Client: The target is the putative lipid asymmetry ABC transporter MlaABCDEF component MlaB from Campylobacter, possibly just one domain of it.

Target sequence: MSFYLKIGLMSRICLGAISAFMLSGCLAKNANKLEYYEIGYDESSRNLICDRRADRFVNLAYIKAQSGYDSRDIIIKNGTNISKMKDIKYIATPKDMLKKALMLYMYNNCHVKFASDATLQMGLNIIEMSLRDDIAFIQIAVELKDSDKMALSDIITIEQSYETNPINALNMALNKALERIHSLVLEL

Starting minibinder: SELEERYQAIMDKVEEEYLPEIEDEEAREKFKEEFEEEVEKFEEEMERIEAELGGDDEESEEERKRRARVKMRMAALDLADAAQDLFLKRQ

Computed backbone of the complex, before any changes:
């Protein structure tokens, strides 16, 4: 069997396999395959210096999201025009991703611990999590109550510019918000 | 104070980690210029926060001081984020 016959046979087999793969790829594209993304705690952004400050304990009383930001849709907001990204969704709702990310952030950073029996109570309300032109925009209302007395009420607003990767920008914005939530508890 | 230590840590990070990693001289000078603008914004915010300490008769002095500490820490976080964002643009 000549080397040319062996190459010819391999070329036909590879072309057949490539054609089958390409047909499968085309069929998947034509079926509008969804891609799922998670935004969450980014360990590489860790920047805290752990000093001898005593730990502060907080109960995570609630996390909620305003209407429109309580689904897995990735919202695009340009003025009054509200739409969603096509073929891309979050893997979980904004509030579920925030809860997981916050728990991981506090576990991996110093001086704030969650405890269900803590007298300091924290509530989080996602006002907006959207893409606005070239900015990832996250807005979270934070309520901190100590023994039912309002200790702090504030709104964290993060604007993260991007050029080509809106999902990365949303992830960066989330992590900037986590740092601010942690800092609000520390400074109370 | 903790605010002064946090501010110094930001300046040290810019001088020791960010600036040496920007190889192009023109890019490095542009970074410095833009970061100085962010420092000016931070200083203006400090002045606003200090001005607010004297003005709210409805809150106790302790509550005003706590609110000011929170605002100052948020401003320091904004400055740190600005430095990082400016650096990442040049990577």
């Amino acid at each position: 069997m000549s080397f040319y016959l062996k190459i010819g046979l391999m070329s036909r087999i590879c072309l057949g396999a490539i054609s089958a793969f390409m047909l499968s790829g085309c069929l998947a594209k034509n079926a509008n395959k969804l891609e799922y993304y998670e935004i969450g705690y980014d360990e590489s952004s860790r920047n805290l210096i752990c000093d001898r400050r005593a730990d502060r304990f907080v109960n995570l009383a609630y996390i909620k999201a305003q209407s429109g930001y309580d689904s897995r849709d990735i919202i695009i907001k340009n003025g009054t025009n509200i739409s969603k990204m096509k073929d891309i969704k979050y893997i979980a709702t904004p509030k579920d991703m925030l809860k997981k990310a916050l728990m991981l952030y506090m576990y991996n950073n110093c001086h704030v611990k969650f405890a269900s029996d803590a007298t300091l109570q924290m509530g989080l309300n996602i006002i907006e999590m959207s893409l606005r032109d070239d900015i990832a925009f996250i807005q979270i209302a934070v309520e901190l109550k100590d023994s039912d007395k309002m200790a702090l009420s504030d709104i964290i607003t993060i604007e993260q510019s991007y050029e080509t990767n809106p999902i990365n920008a949303l992830n960066m914005a989330l992590n900037k918000a986590l740092e601010r939530i942690h800092s609000l508890v520390l400074e109370l | 104070s903790e605010l002064e230590e946090r501010y110094q840590a930001i300046m040290d990070k810019v001088e020791e980690e960010y600036l040496p990693e920007i190889e192009d001289e023109e890019a490095r000078e542009k970074f410095k210029e833009e970061f100085e603008e962010e420092v000016e914004k931070f200083e203006e915010e400090m002045e606003r926060i200090e001005a607010e300490l004297g003005g709210d008769d409805e809150e106790s002095e302790e509550e005003r001081k706590r609110r000011a500490r929170v605002k100052m820490r948020m401003a320091a976080l904004d400055l740190a984020d600005a430095a990082q964002d400016l650096f990442l643009k040049r990577q």

Consultant: All structures and binding effects here are computed, not measured, and may be mistaken.

Client: What does D81W do in the first trial?

Consultant: Computed binding goes down sharply. In the template, our running best design, D81 on binder helix 3 rests against target K176 and forms a salt bridge with R180, despite the nearby negative charge of E179. With tryptophan, the binder cannot be placed reliably. Lost charge and added bulk are both plausible causes.

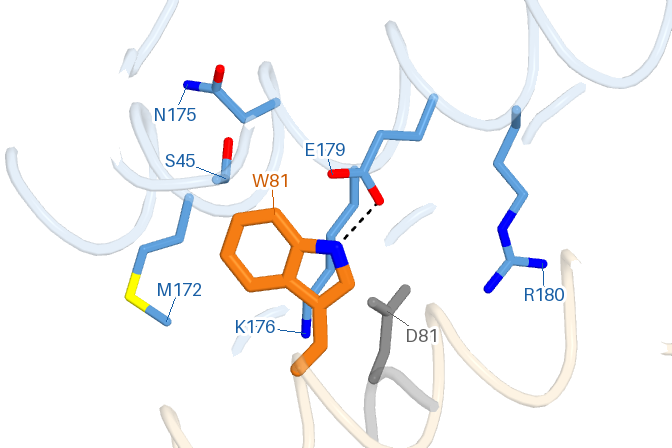
D81W near target K176, E179 and R180, with the old side chain in gray, the new one in orange and target residues in blue. Here and below, any dashes link polar atoms that lie close in one sampled model; the description keeps to bonds found in a majority of the models.

Client: How about D78E, on the same helix?

Consultant: It ranks far worse. Binder D78 also pairs with target R180, whereas the glutamate variant has no dependable binding mode. The charge is unchanged, so I infer that this salt bridge is sensitive to side-chain length.

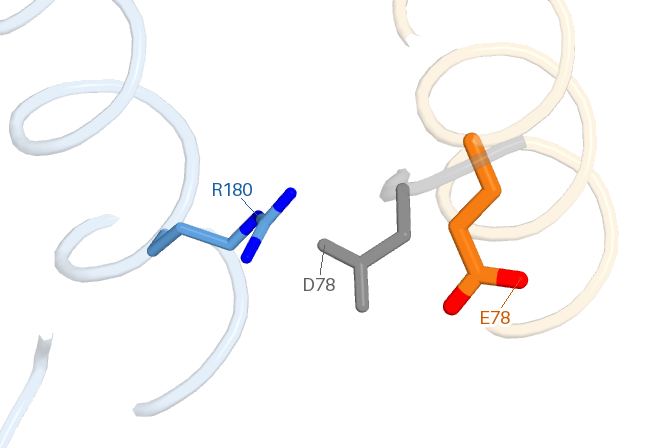
D78E beside target R180.

Client: And E2D, on helix 1?

Consultant: Computed binding is essentially unchanged. The shorter acid loses the salt bridge to target R53 and stays near the like-charged E187, which suggests that this bridge contributes little. The template keeps E2.

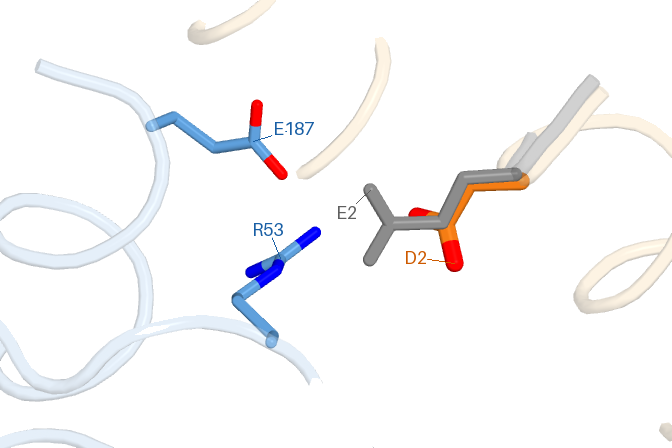
E2D with target R53 and E187.

Client: What happens with K32L/G55A/D81W?

Consultant: The variant is a much poorer predicted binder, with an uncertain position on the target. Binder K32 in helix 2 and G55 in a loop have no lasting target contacts to lose. D81W does similar damage alone, so it could account for the result, and the other mutations fail to rescue it.

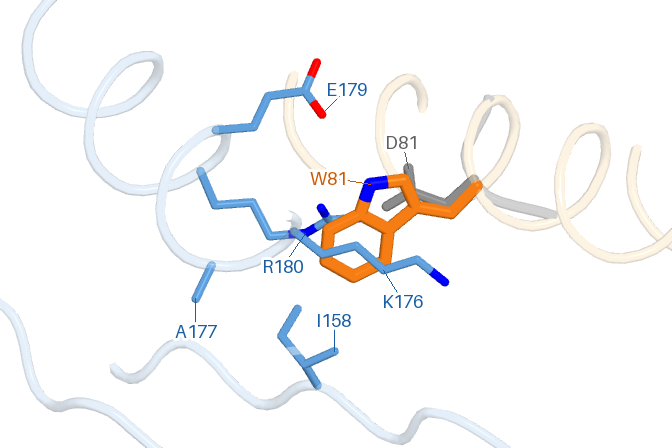
D81W overlaid on the template's pose, near target K176, E179 and R180.

Client: How does R73K/M74L/L77P fare?

Consultant: The modelled interface deteriorates severely, and no reliable arrangement emerges. In the template, R73 forms a salt bridge with target E187, M74 lies against R180, S183 and L184, and L77 against E179 and R180. Proline could disrupt helix 3 in the middle of its binding face, but this trial cannot separate the mutations.

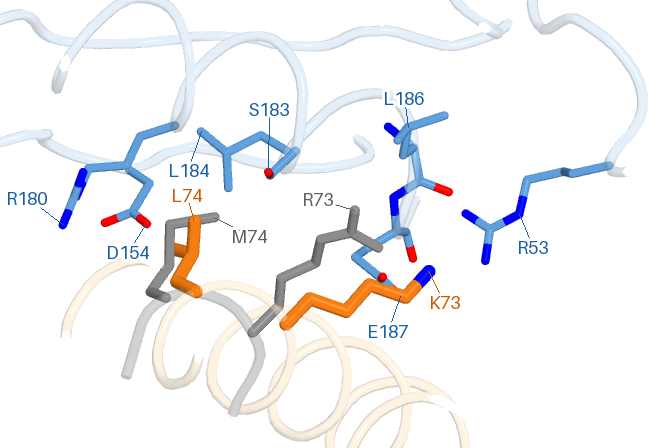
R73K/M74L overlaid on the template's pose, near target R180, S183, L184 and E187.

Client: What about L77D alone?

Consultant: It is expected to be a far weaker binder, with no clear way of docking. Leucine offers a nonpolar surface to target E179 and R180, whose side chains have hydrocarbon stems beneath their charged tips. Aspartate probably forfeits that packing while bringing negative charge close to E179.

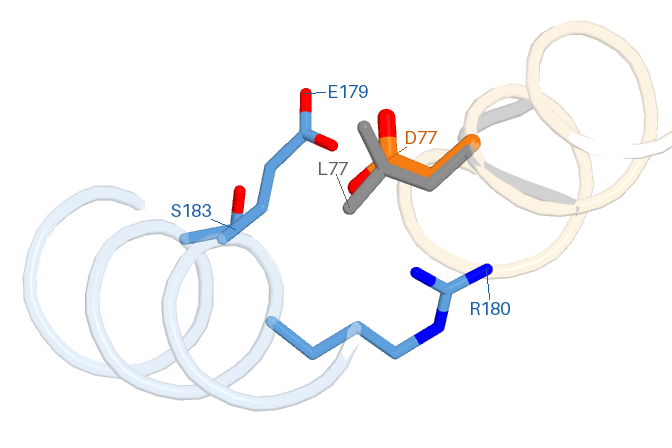
L77D overlaid on the template's pose, near target E179, R180 and S183.

Client: What comes of R66G/L77I/D81Y?

Consultant: Computed binding drops steeply, leaving the placement unresolved. Glycine removes the binder side chain that touches target L188, isoleucine reshapes the surface facing E179 and R180, and tyrosine cannot replace D81's salt bridge with R180. Any of these might be responsible.

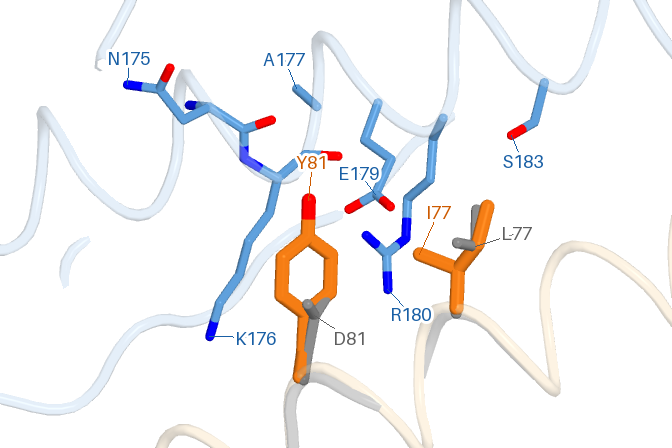
L77I/D81Y overlaid on the template's pose, near target K176, E179, R180 and S183.

Client: And E2D/R73V/D81F?

Consultant: This ranks far below the template, and the binder finds no convincing position. E2D is neutral alone, so suspicion falls on the others, which remove the charges pairing with target E187 and R180. The result fits the earlier trouble with an aromatic residue at 81, without isolating it.

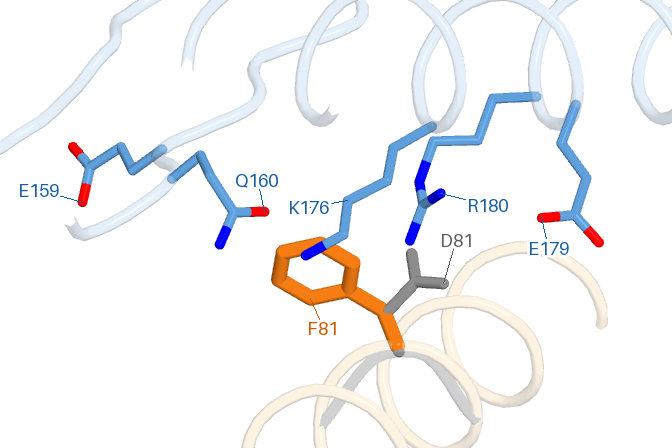
D81F overlaid on the template's pose, near target K176, E179 and R180.

Client: Where does R66M/L77N/D85Q land?

Consultant: It is a much poorer predicted binder, and its contacts cannot be read with confidence. Methionine might still touch target L188 as R66 does, but asparagine makes position 77 polar, and glutamine gives up D85's salt bridge with target K176. Their individual costs are unknown.

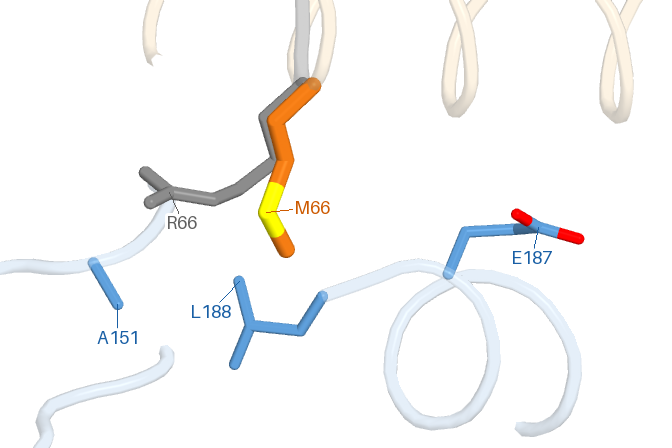
R66M overlaid on the template's pose, near target A151, E187 and L188.

Client: What is the effect of E63I/R73K/D85F?

Consultant: Computed binding goes down a long way, with no trustworthy model of the complex. Binder E63 has no persistent target contact. Lysine keeps R73's charge but changes its reach toward target E187, while phenylalanine removes the acid paired with K176. Both trials altering D85 go badly, though neither tests it alone.

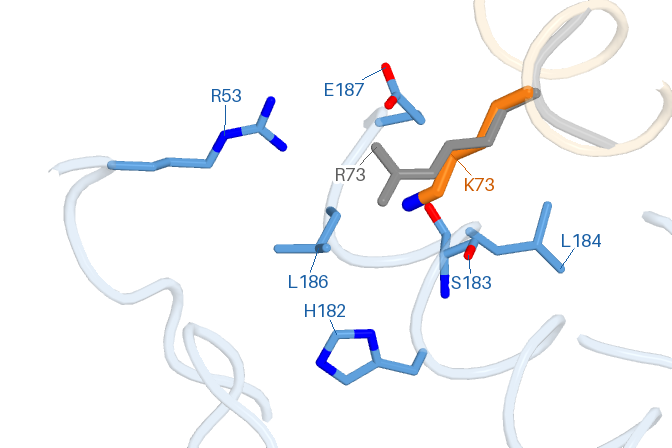
R73K overlaid on the template's pose, near target R53, S183 and E187.

Client: How does M74Y compare?

Consultant: The modelled interface deteriorates, though less drastically. Tyrosine still touches target R180 and L184 and adds a hydrogen bond to D154, but methionine's contact with S183 disappears, as does binder R66's contact with L188. The rigid ring may nudge the helix out of place, costing more than the hydrogen bond returns.

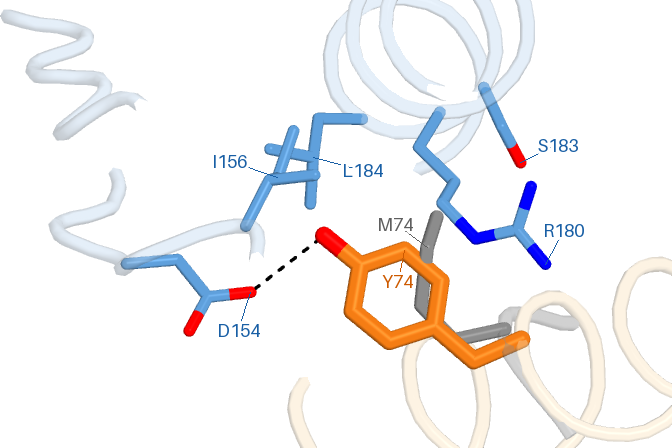
M74Y with target D154, R180, S183 and L184.

Client: What about R66E/L77H/D78N?

Consultant: Expect a far weaker binder, whose orientation is uncertain. The charge reverses at the position touching target L188, a polar ring replaces the leucine against E179 and R180, and D78 loses the charge it offers R180. The last two probably matter, given the single mutations at those positions, but the blame cannot be divided. The template is still the starting design.

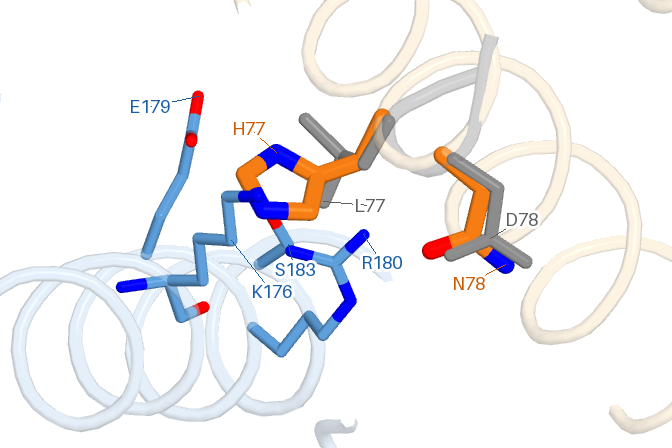
L77H/D78N overlaid on the template's pose, near target K176, E179, R180 and S183.

Client: What happens with E2N/K13R/R73N?

Consultant: Computed binding goes up, and this becomes the template. Binder N2 hydrogen-bonds to target R53 and E187, where E2 paired with R53 but sat near E187's like charge. R13, on helix 1, reaches the backbone of target R46, whereas K13 had no steady contact. N73 gives up the salt bridge with E187 and the contact with S183, but still touches E187 and no longer puts a positive charge near R53. Binder R69 also settles against E187.

Neutral amides may suit this patch of mixed charges, although no mutation can take the credit alone.

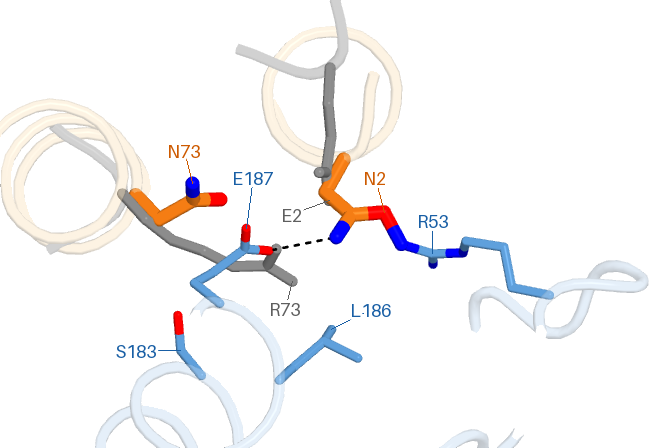
E2N/R73N with target R53, S183, L186 and E187.

Client: How does E5D/R13L/L77Y do on that template?

Consultant: It ranks far worse, with no dependable placement. Binder E5 touches target I49 and pairs with R53, close to the like-charged D51, and a shorter acid may not reach as well. Leucine cannot reproduce R13's hydrogen bond to the R46 backbone, and tyrosine may crowd E179 and R180 where L77 fits. The cause is not isolated, and the template stays.

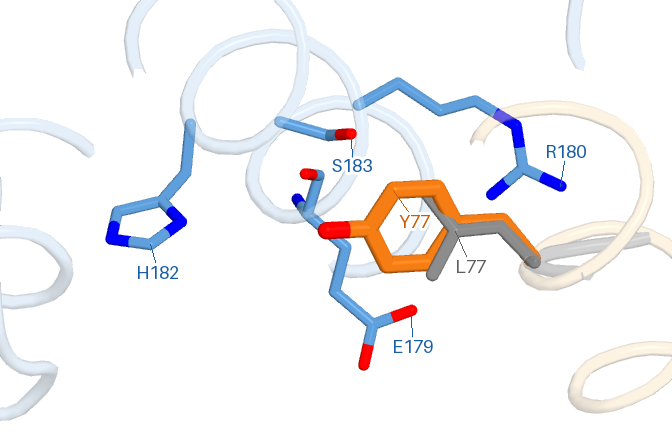
L77Y overlaid on the template's pose, near target E179, R180 and S183.

Client: And A80K?

Consultant: The modelled interface improves, and the mutation is kept. A80 on binder helix 3 makes no steady target contact, but lysine lies along target E179 and forms a salt bridge with it. As this is the only change, the gain belongs to it, probably because it supplies a positive partner for an acid that also sits near binder D81.

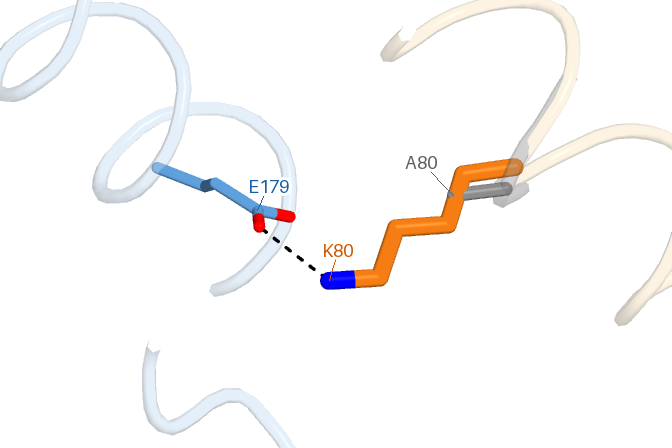
A80K beside target E179.

Client: Which design is best overall?

Consultant: The one carrying E2N/K13R/R73N/A80K, which ranks far better than the start and has a confidently predicted interface.

Final sequence: SNLEERYQAIMDRVEEEYLPEIEDEEAREKFKEEFEEEVEKFEEEMERIEAELGGDDEESEEERKRRARVKMNMAALDLKDAAQDLFLKRQ

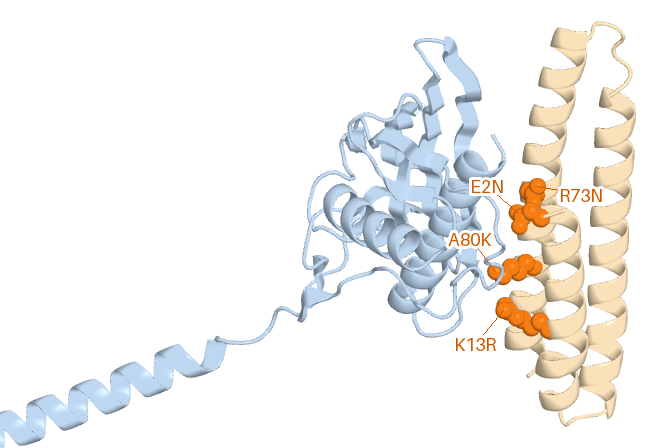
The final complex, with the target in pale blue, the binder in pale orange and side chains that differ from the start as orange spheres.

Client: So what does this target want from a binder?

Consultant: The predictions favor a helix running along the target's helical face from M172 to E187, with charges matched locally. That means short acids at binder 78 and 81 for target R180, an acid at 85 for K176, and lysine at 80 for E179. Alongside them, L77 and the flexible M74 provide nonpolar packing across E179, R180, S183 and L184. At the edges, binder L88 meets target M172, V70 meets L152 and E187, and R66 meets L188.

Around target E187, the predictions favor binder R69 together with asparagines at 2 and 73, though the asparagines are supported only as a set with R13. The R13 contact and N2's bond to R53 do not persist in the final model, so I would rely on them less.

The clearest things to avoid are a longer acid at 78, tryptophan at 81, aspartate at 77 and, less severely, tyrosine at 74. Every variant replacing L77, D78, D81 or D85 is a much poorer predicted binder, though many carry several mutations. The predictions favor preserving that core and adding complementary contacts beside it.